# Fitting a nanobody to an acidic helix, swap by swap

An aspartate juts from a helix of the target, a CxxH/CxxC protein from Brevibacillus, and both CDR1 and CDR3 of the starting nanobody reach for it. Every structure and outcome here comes from computer prediction, not from measurement.

Target sequence: MAKTIVIQGKETPLHEEHPIRVSCMEHIETELDDYVNYHDVAPDTFSIDEVELGEIPATCMECNQPGKIVLLHVKGM

Starting nanobody: QVQLQESGGGLVQPGGSLRLSCAASGFNFEDHNFYWVRQAPEKGLEWVSTIVKDGDPVYYKDSVKGRFTVSRDNAKNTLYLQMNSLKPEDAAQYYCATSDHDGDGYHSYRGQGTQVTVSS

Here is the predicted structure of the unmutated complex.
């Protein structure tokens, strides 16, 4: 099943095996490091205002403060 | 304690080049992955480049691929970002960053930043 998310108003395909993560400004480096270390890829990042998260909570996954940055891996290049 | 200090920013014309440095201390530099991130006014923090602890692989944001080169010198505890063919959209405050684990959890570290301005 192809996985997509709307980024900047455009439906964008994602790599299904790599997660969508949400971070506050305090923990973005921790989330980047975890993404690289656990998935062997660097994620793409977007402001939370650029991404339609749907059912995904808009809170930092490290500390539950309001999220600011979305990390994900865009498919296709 | 962890300290990161960026330098090398400045004003350049479109198409120009700058080399940023990030001097690091207070931790075992060679055991850490490093990140260049940037922030333009009224924008979120944007990831630019990653270099892992072994120096390979390196990763770049698609829009800087072929123009920017990240490197590290473990003997000098220094991270570099060579920026060529600079465009107005590259203007931002640039930060080097890392994270670290201690027994109490994850800690994010980022320097004070260095300003890159590209005049049209």
């Amino acid at each position: 099943m192809a996985k997509t998310i709307v980024i900047q108003g455009k439906e964008t395909p994602l790599h299904e095996e790599h997660p969508i993560r949400v971070s506050c400004m305090e923990h973005i480096e921790t989330e980047l490091d975890d993404y690289v270390n656990y998935h062997d890829v660097a994620p793409d990042t977007f402001s939370i205002d650029e991404v339609e998260l749907g059912e995904i909570p808009a809170t930092c996954m490290e500390c539950n403060q309001p999220g600011k940055i979305v990390l994900l891996h865009v498919k296709g290049m | 304690q962890v300290q990161l200090q960026e330098s090398g920013g400045g004003l350049v014309q479109p198409g120009g080049s700058l080399r940023l440095s990030c001097a690091a201390s207070g931790f075992n530099f060679e055991d850490h992955n490093f990140y260049w991130v940037r922030q333009a006014p009224e924008k979120g923090l944007e990831w630019v480049s990653t270099i892992v602890k072994d120096g390979d692989p390196v990763y770049y944001k698609d829009s800087v691929k072929g123009r920017f080169t990240v490197s590290r010198d473990n003997a000098k505890n220094t991270l570099y970002l060579q920026m060529n063919s600079l465009k107005p959209e590259d203007a931002a405050q640039y930060y080097c960053a890392t994270s670290d684990h201690d027994g109490d959890g994850y800690h994010s570290y980022r320097g004070q930043g260095t300003q890159v301005t590209v005049s049209s």

Numbering runs sequentially along each chain, not by an antibody scheme. That aspartate is target D33, met by binder N33, Y35 and S99. Nearby, CDR3 and framework R110 gather around target E29 and T30, while binder L45, W47 and Y59 cover nonpolar target residues including M25, L32 and A42. Each variant is made from, and compared with, the best so far, called the working design.

## Y35K

Q: Can lysine replace a CDR1 tyrosine that faces an aspartate?

A: Y35K is predicted to diminish binding. The tyrosine lies against target L32 and D33, hydrogen-bonding to the latter's side chain and backbone. The variant cannot be placed reliably, so a complementary charge seems a poor trade for that ring and hydroxyl.

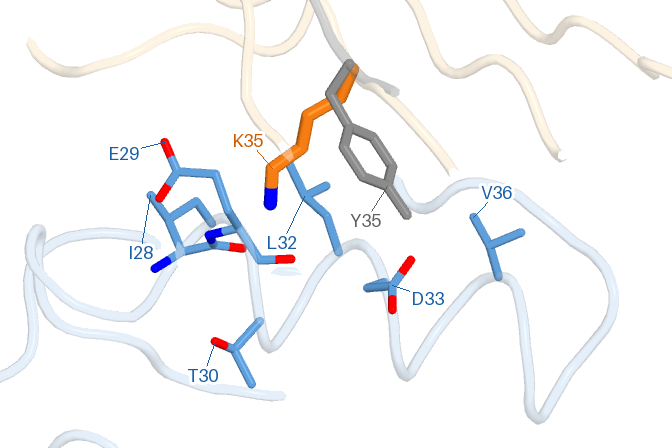
Y35K overlaid on the earlier pose near target L32 and D33, with the old side chain gray, the new one orange and target residues blue. In every panel, a dashed line is a polar contact in that particular model; a bond that most other predictions lack is treated as absent in the text.

## N33K, T98N and H101R

Q: What comes of adding positive charge to CDR1 and CDR3, along with an asparagine?

A: With N33K, T98N and H101R, predicted affinity falls. Binder N33 hydrogen-bonds to target D33 and N37, whereas T98 and H101 only graze target E29 and D34, respectively. The new contacts are uncertain, and no single swap can be blamed.

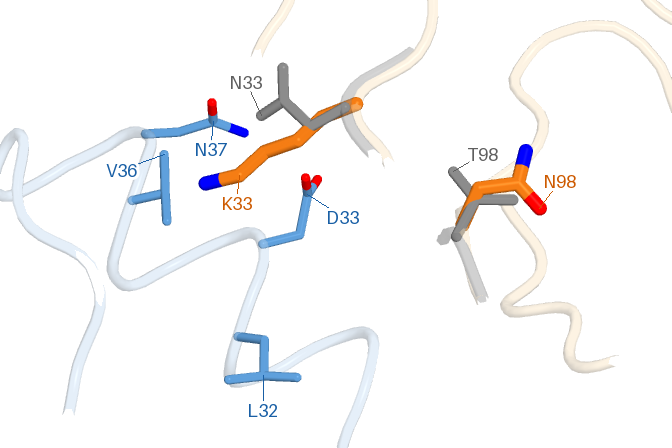
N33K and T98N overlaid on the earlier pose, with target D33 and N37.

## Y35V, Y59F and S99D

Q: What if two tyrosines turn nonpolar and a CDR3 serine turns acidic?

A: Y35V, Y59F and S99D give a variant far inferior by the score, with no dependable pose. Gone are the hydroxyls that bond to target D33 and the D40 backbone. The new aspartate may also be repelled by target E29 and D33, where the serine rests.

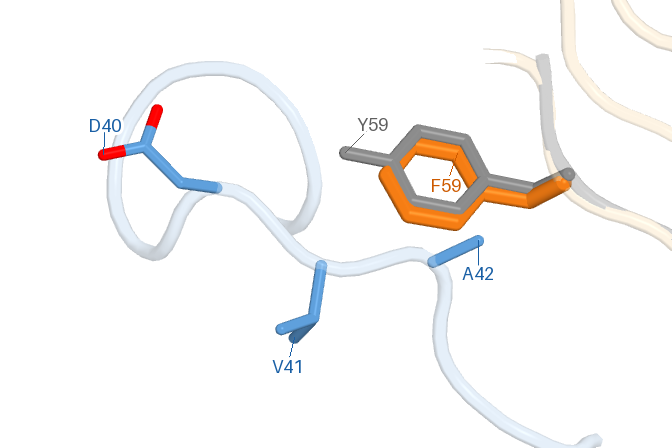
Y59F overlaid on the earlier pose, with target D40, V41 and A42.

## Y106R

Q: How does arginine compare with tyrosine in CDR3?

A: Y106R is predicted to boost binding and joins the working design. The tyrosine simply leans on target T30. Arginine keeps that contact and adds salt bridges to target D34 and E62, so the gain probably comes from a long, positive side chain reaching these acids.

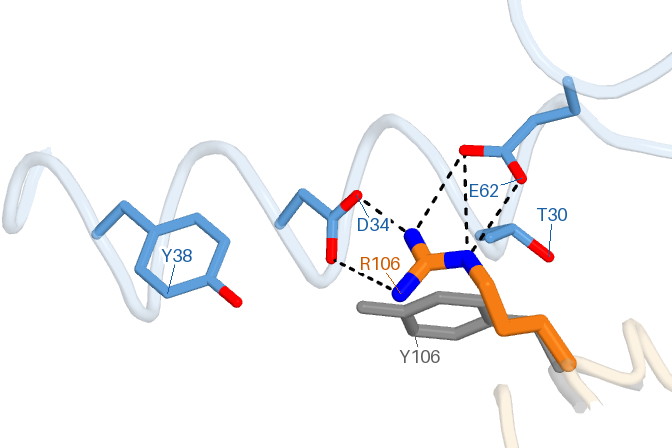
Y106R with target T30, D34, Y38 and E62.

## H107L

Q: Does leucine suit the next CDR3 position?

A: The modelled interface deteriorates with H107L. Both side chains only brush target T30, and neighbouring binder S108 loses its hydrogen bond to the T30 backbone. The direct contacts do little to explain the result.

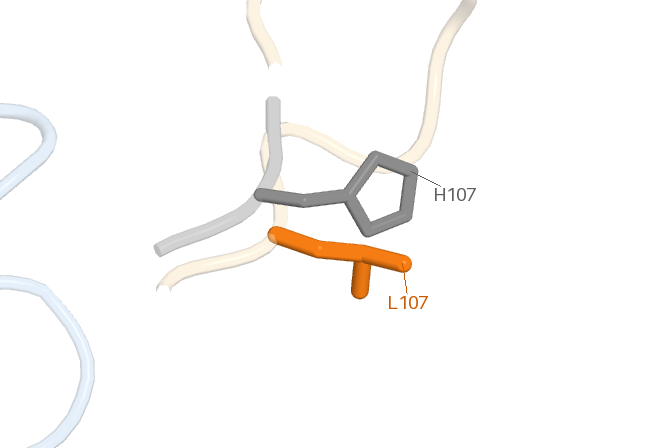
H107L, with no target residue close enough to be drawn.

## S108K

Q: What happens when a small CDR3 serine becomes lysine?

A: S108K makes predicted affinity fall steeply. The serine nestles against target E29 and hydrogen-bonds to T30 and the backbones of E26 and T30. No convincing pose emerges for lysine, which is probably too long to sit so near the main chain.

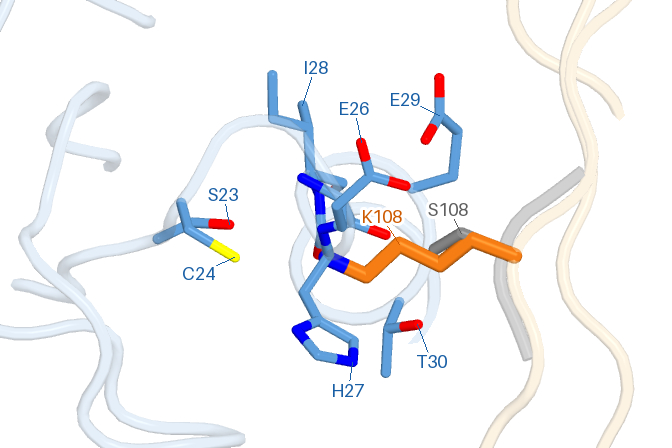
S108K overlaid on the earlier pose, with target E26, E29 and T30.

## H107K

Q: And if the lysine goes one position earlier?

A: H107K is far superior by the score and is carried forward. Where histidine brushes only target T30, lysine also skims E26 and H27. Attraction to the acidic surroundings is plausible, though no salt bridge appears. Binder S108 loses its bond to the target T30 backbone here too, so that loss alone is unlikely to explain the leucine result.

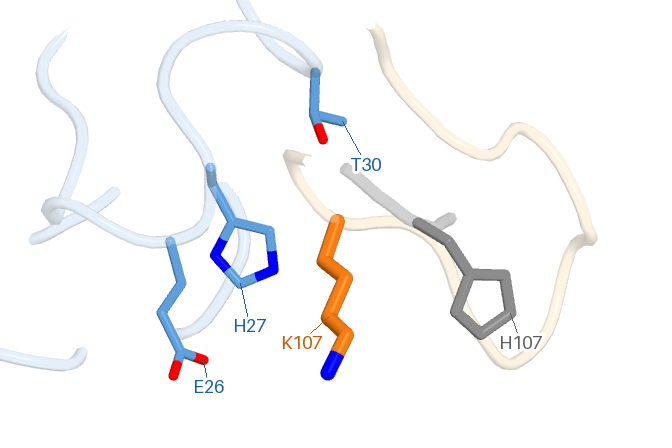
H107K with target E26, H27 and T30.

## Y59K

Q: Does lysine suit CDR2, beside target D40?

A: Y59K is predicted to diminish binding greatly. The tyrosine covers target V36, V41 and A42 and hydrogen-bonds to the D40 backbone, while lysine retains only A42. Binder W47 also loses target P43, and binder S99 loses contacts with target E29 and T30. This patch appears to need a broad ring more than a charge.

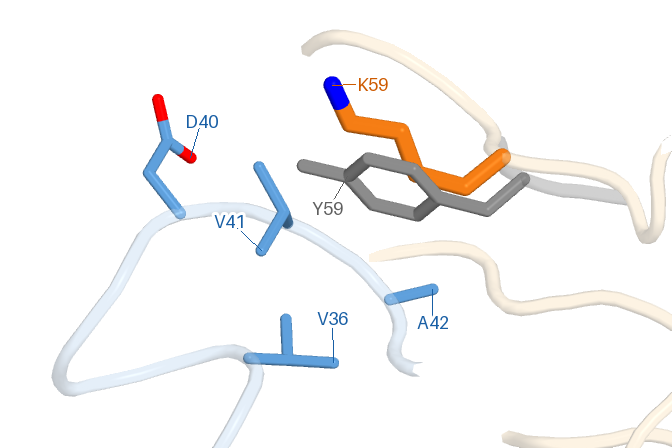
Y59K with target V36, D40, V41 and A42.

## N33H, P57R and D100S

Q: What follows from a swap in each CDR?

A: The modelled interface improves with N33H, P57R and D100S, and all three enter the working design. Histidine keeps the asparagine's hydrogen bond to target N37, but exchanges the one to D33 for packing against D33 and V36. Arginine forms a salt bridge with target D40, where proline has no lasting contact. Neither residue at binder position 100 holds a contact.

Elsewhere, binder Y59 gains a hydrogen bond to target D40 and binder S108 settles against target E26, while binder L45 and H101 let go of target I28 and D33, respectively. The salt bridge is a tempting explanation, but the swaps' shares cannot be separated.

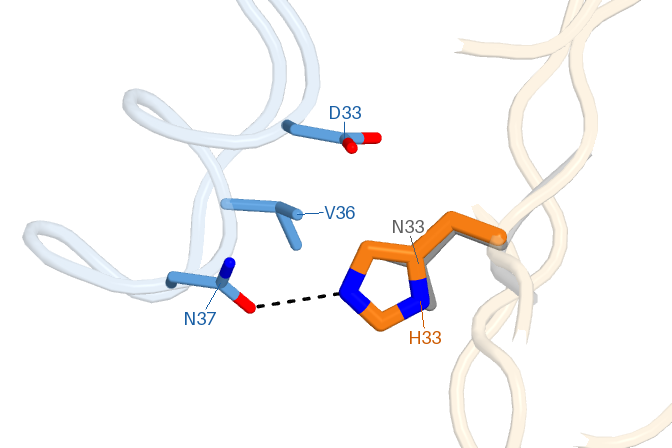
N33H with target D33, V36 and N37.

## K107L

Q: Can leucine stand in for the CDR3 lysine?

A: Predicted affinity falls sharply with K107L, and the pose becomes uncertain. The lysine touches target E26, H27 and T30 only lightly. Since it outranks both histidine and leucine, its charge may be acting at a distance.

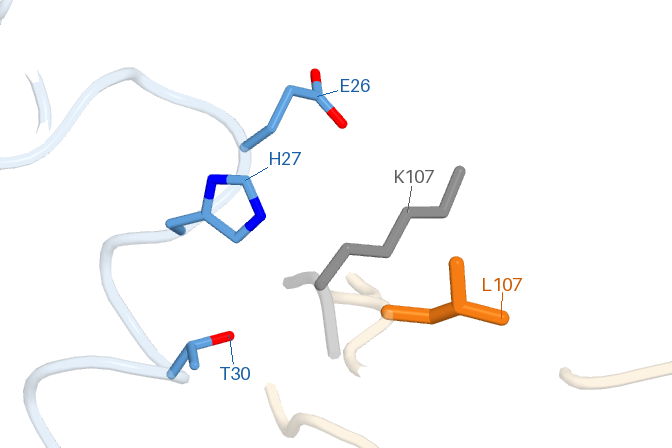
K107L overlaid on the earlier pose, with target E26, H27 and T30.

## R57Y

Q: How does a ring fare in place of the CDR2 arginine?

A: By the score, R57Y is far inferior. Arginine lies against target D40 and pairs with its charge. Tyrosine cannot form that salt bridge and yields no reliable pose, suggesting that the pairing matters.

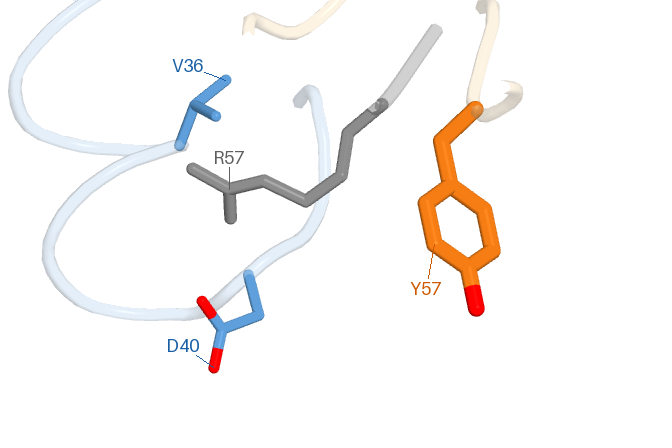
R57Y with target V36 and D40.

## S108I

Q: What does a branched, nonpolar side chain do at binder position 108?

A: S108I makes the modelled interface deteriorate severely. In the working design, the serine now hydrogen-bonds to the backbones of target E26, I28 and E29, and to the E29 side chain. Isoleucine adds bulk and has no hydroxyl, which may be why no clear pose forms.

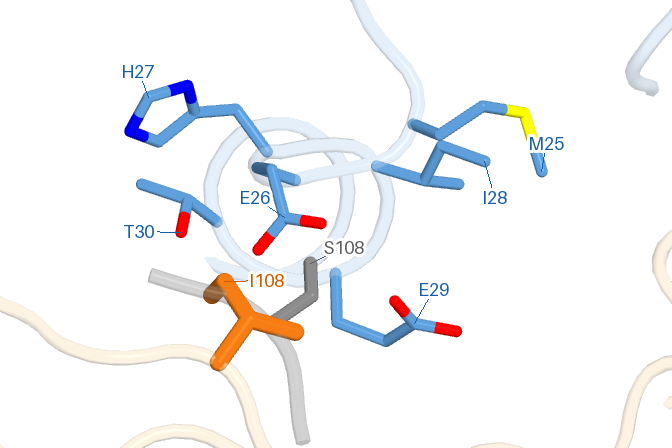
S108I overlaid on the earlier pose, with target E26, I28 and E29.

## S108D

Q: What about a short, polar aspartate there?

A: S108D is predicted to diminish binding greatly, leaving the placement unresolved. Unlike serine, a charged aspartate side chain cannot donate a hydrogen bond, and it would probably be repelled by target E26 and E29.

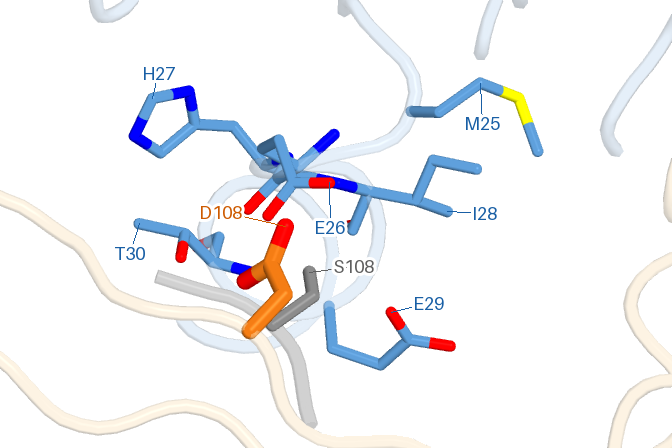
S108D overlaid on the earlier pose, with target E26 and E29.

## S108K in the current working design

Q: Does lysine behave differently now that other positions have changed?

A: S108K is again far inferior by the score, with no trustworthy pose. Although its charge complements target E26 and E29, the serine's close fit against their backbone seems to count for more.

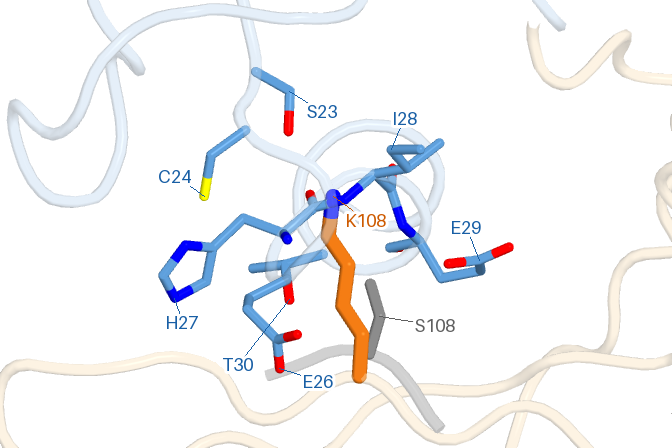
S108K overlaid on the earlier pose, with target C24, E26 and E29.

## Y59N

Q: Can asparagine do the job of the CDR2 tyrosine?

A: Y59N brings a large fall in predicted affinity. The tyrosine now spans target V36, D40, V41 and A42, bonding to both the backbone and side chain of D40. Asparagine can hydrogen-bond but probably lacks the reach and surface, and its contacts remain unresolved.

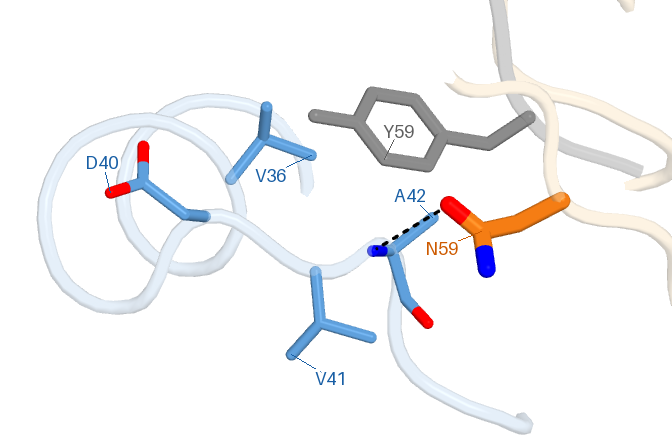
Y59N with target V36, D40, V41 and A42.

## H33D

Q: What if the CDR1 histidine becomes aspartate?

A: With H33D, the modelled interface deteriorates badly and no firm pose remains. Histidine rests on target D33 and V36 and bonds to N37. The swap would set an acid against the target's own D33, making repulsion a likely cause.

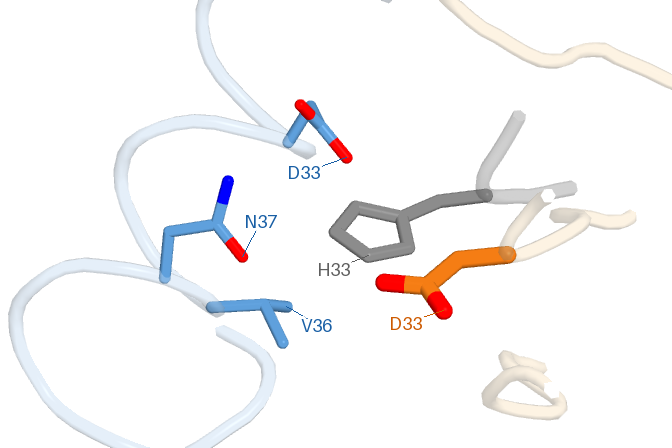
Binder H33D with target D33, V36 and N37.

## Y35K, R106T and S108F

Q: How does a CDR1 lysine combine with threonine and phenylalanine in CDR3?

A: Together, Y35K, R106T and S108F are predicted to diminish binding severely. They remove the ring lying on target E29, L32 and D33, the arginine bridging D34 and E62, and the hydroxyl tucked beside E26. The variant has no settled pose, and any of these losses could contribute.

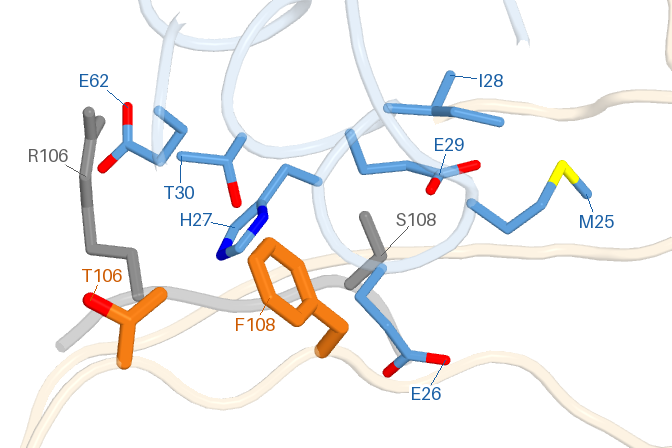
S108F and R106T overlaid on the earlier pose, with target E26, T30 and E62.

## Y59V

Q: Does valine suit the nonpolar patch under CDR2?

A: Predicted affinity falls a long way with Y59V, and the placement is doubtful. Valine cannot supply the tyrosine's hydrogen bonds to target D40 and is probably too short to cover V36, V41 and A42.

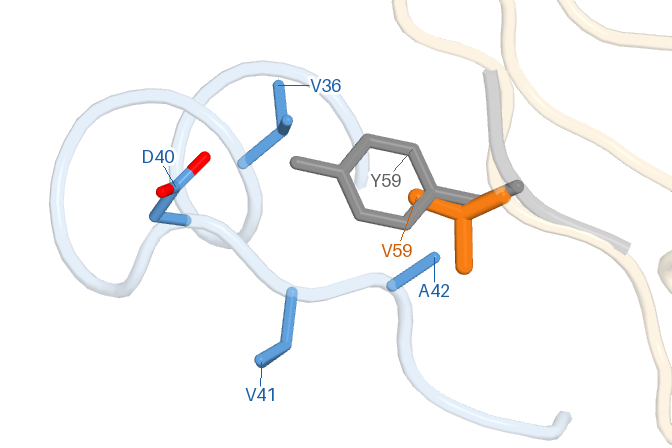
Y59V overlaid on the earlier pose, with target V36, D40, V41 and A42.

## Y35F, Y59A and R106G

Q: What results from trimming a side chain in each CDR?

A: The variant with Y35F, Y59A and R106G is far inferior by the score and cannot be positioned with confidence. It lacks the hydroxyl for target D33, the ring over V41 and A42, and the charge for D34 and E62. The cost of each is unknown.

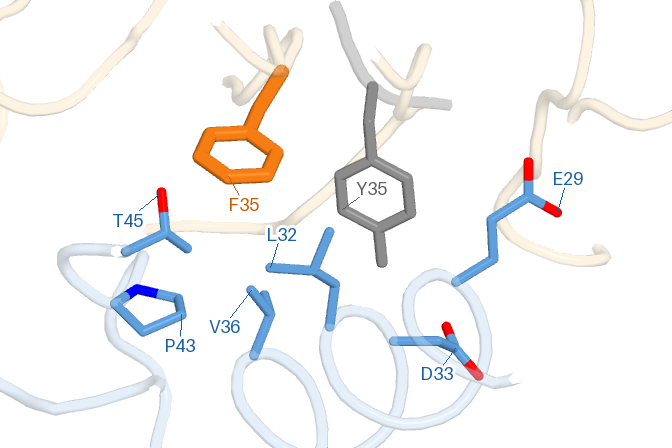
Y35F with target E29, L32, D33 and V36.

## What this target wants

The best design carries N33H, P57R, D100S, Y106R and H107K. It is far superior to the start by the score, and its interface is predicted with confidence.

Final sequence: QVQLQESGGGLVQPGGSLRLSCAASGFNFEDHHFYWVRQAPEKGLEWVSTIVKDGDRVYYKDSVKGRFTVSRDNAKNTLYLQMNSLKPEDAAQYYCATSSHDGDGRKSYRGQGTQVTVSS

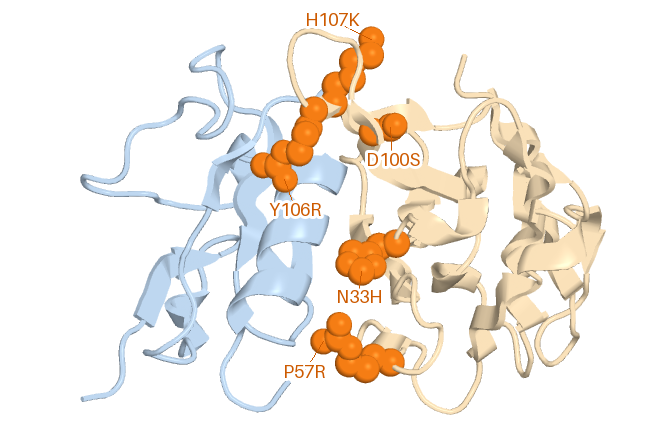
The whole final complex, with the target pale blue, the binder pale orange and side chains that differ from the start as orange spheres.

The predictions favor long, positive side chains at particular binder positions: R106 between target D34 and E62, R57 beside target D40, and K107 near target E26, despite its light contact.

Where the fit is close, they favor shape and hydrogen bonding: a small serine at binder 108 against the target backbone from E26 to E29, and tyrosines at binder 35 and 59 to cover nonpolar surface while bonding to target D33 and D40. Histidine fits at binder 33, though its advantage over asparagine is not isolated. Framework L45, W47 and R110 contact target M25, L32 and E29, respectively, but go untested.

The predictions argue against an acid at binder 33 or 108, bulk at 108, leucine at 107 and losing either tyrosine ring. Even on this acidic target, lysine is disfavored at binder 35, 59 and 108: positive charge appears to help only where it leaves the close fit intact.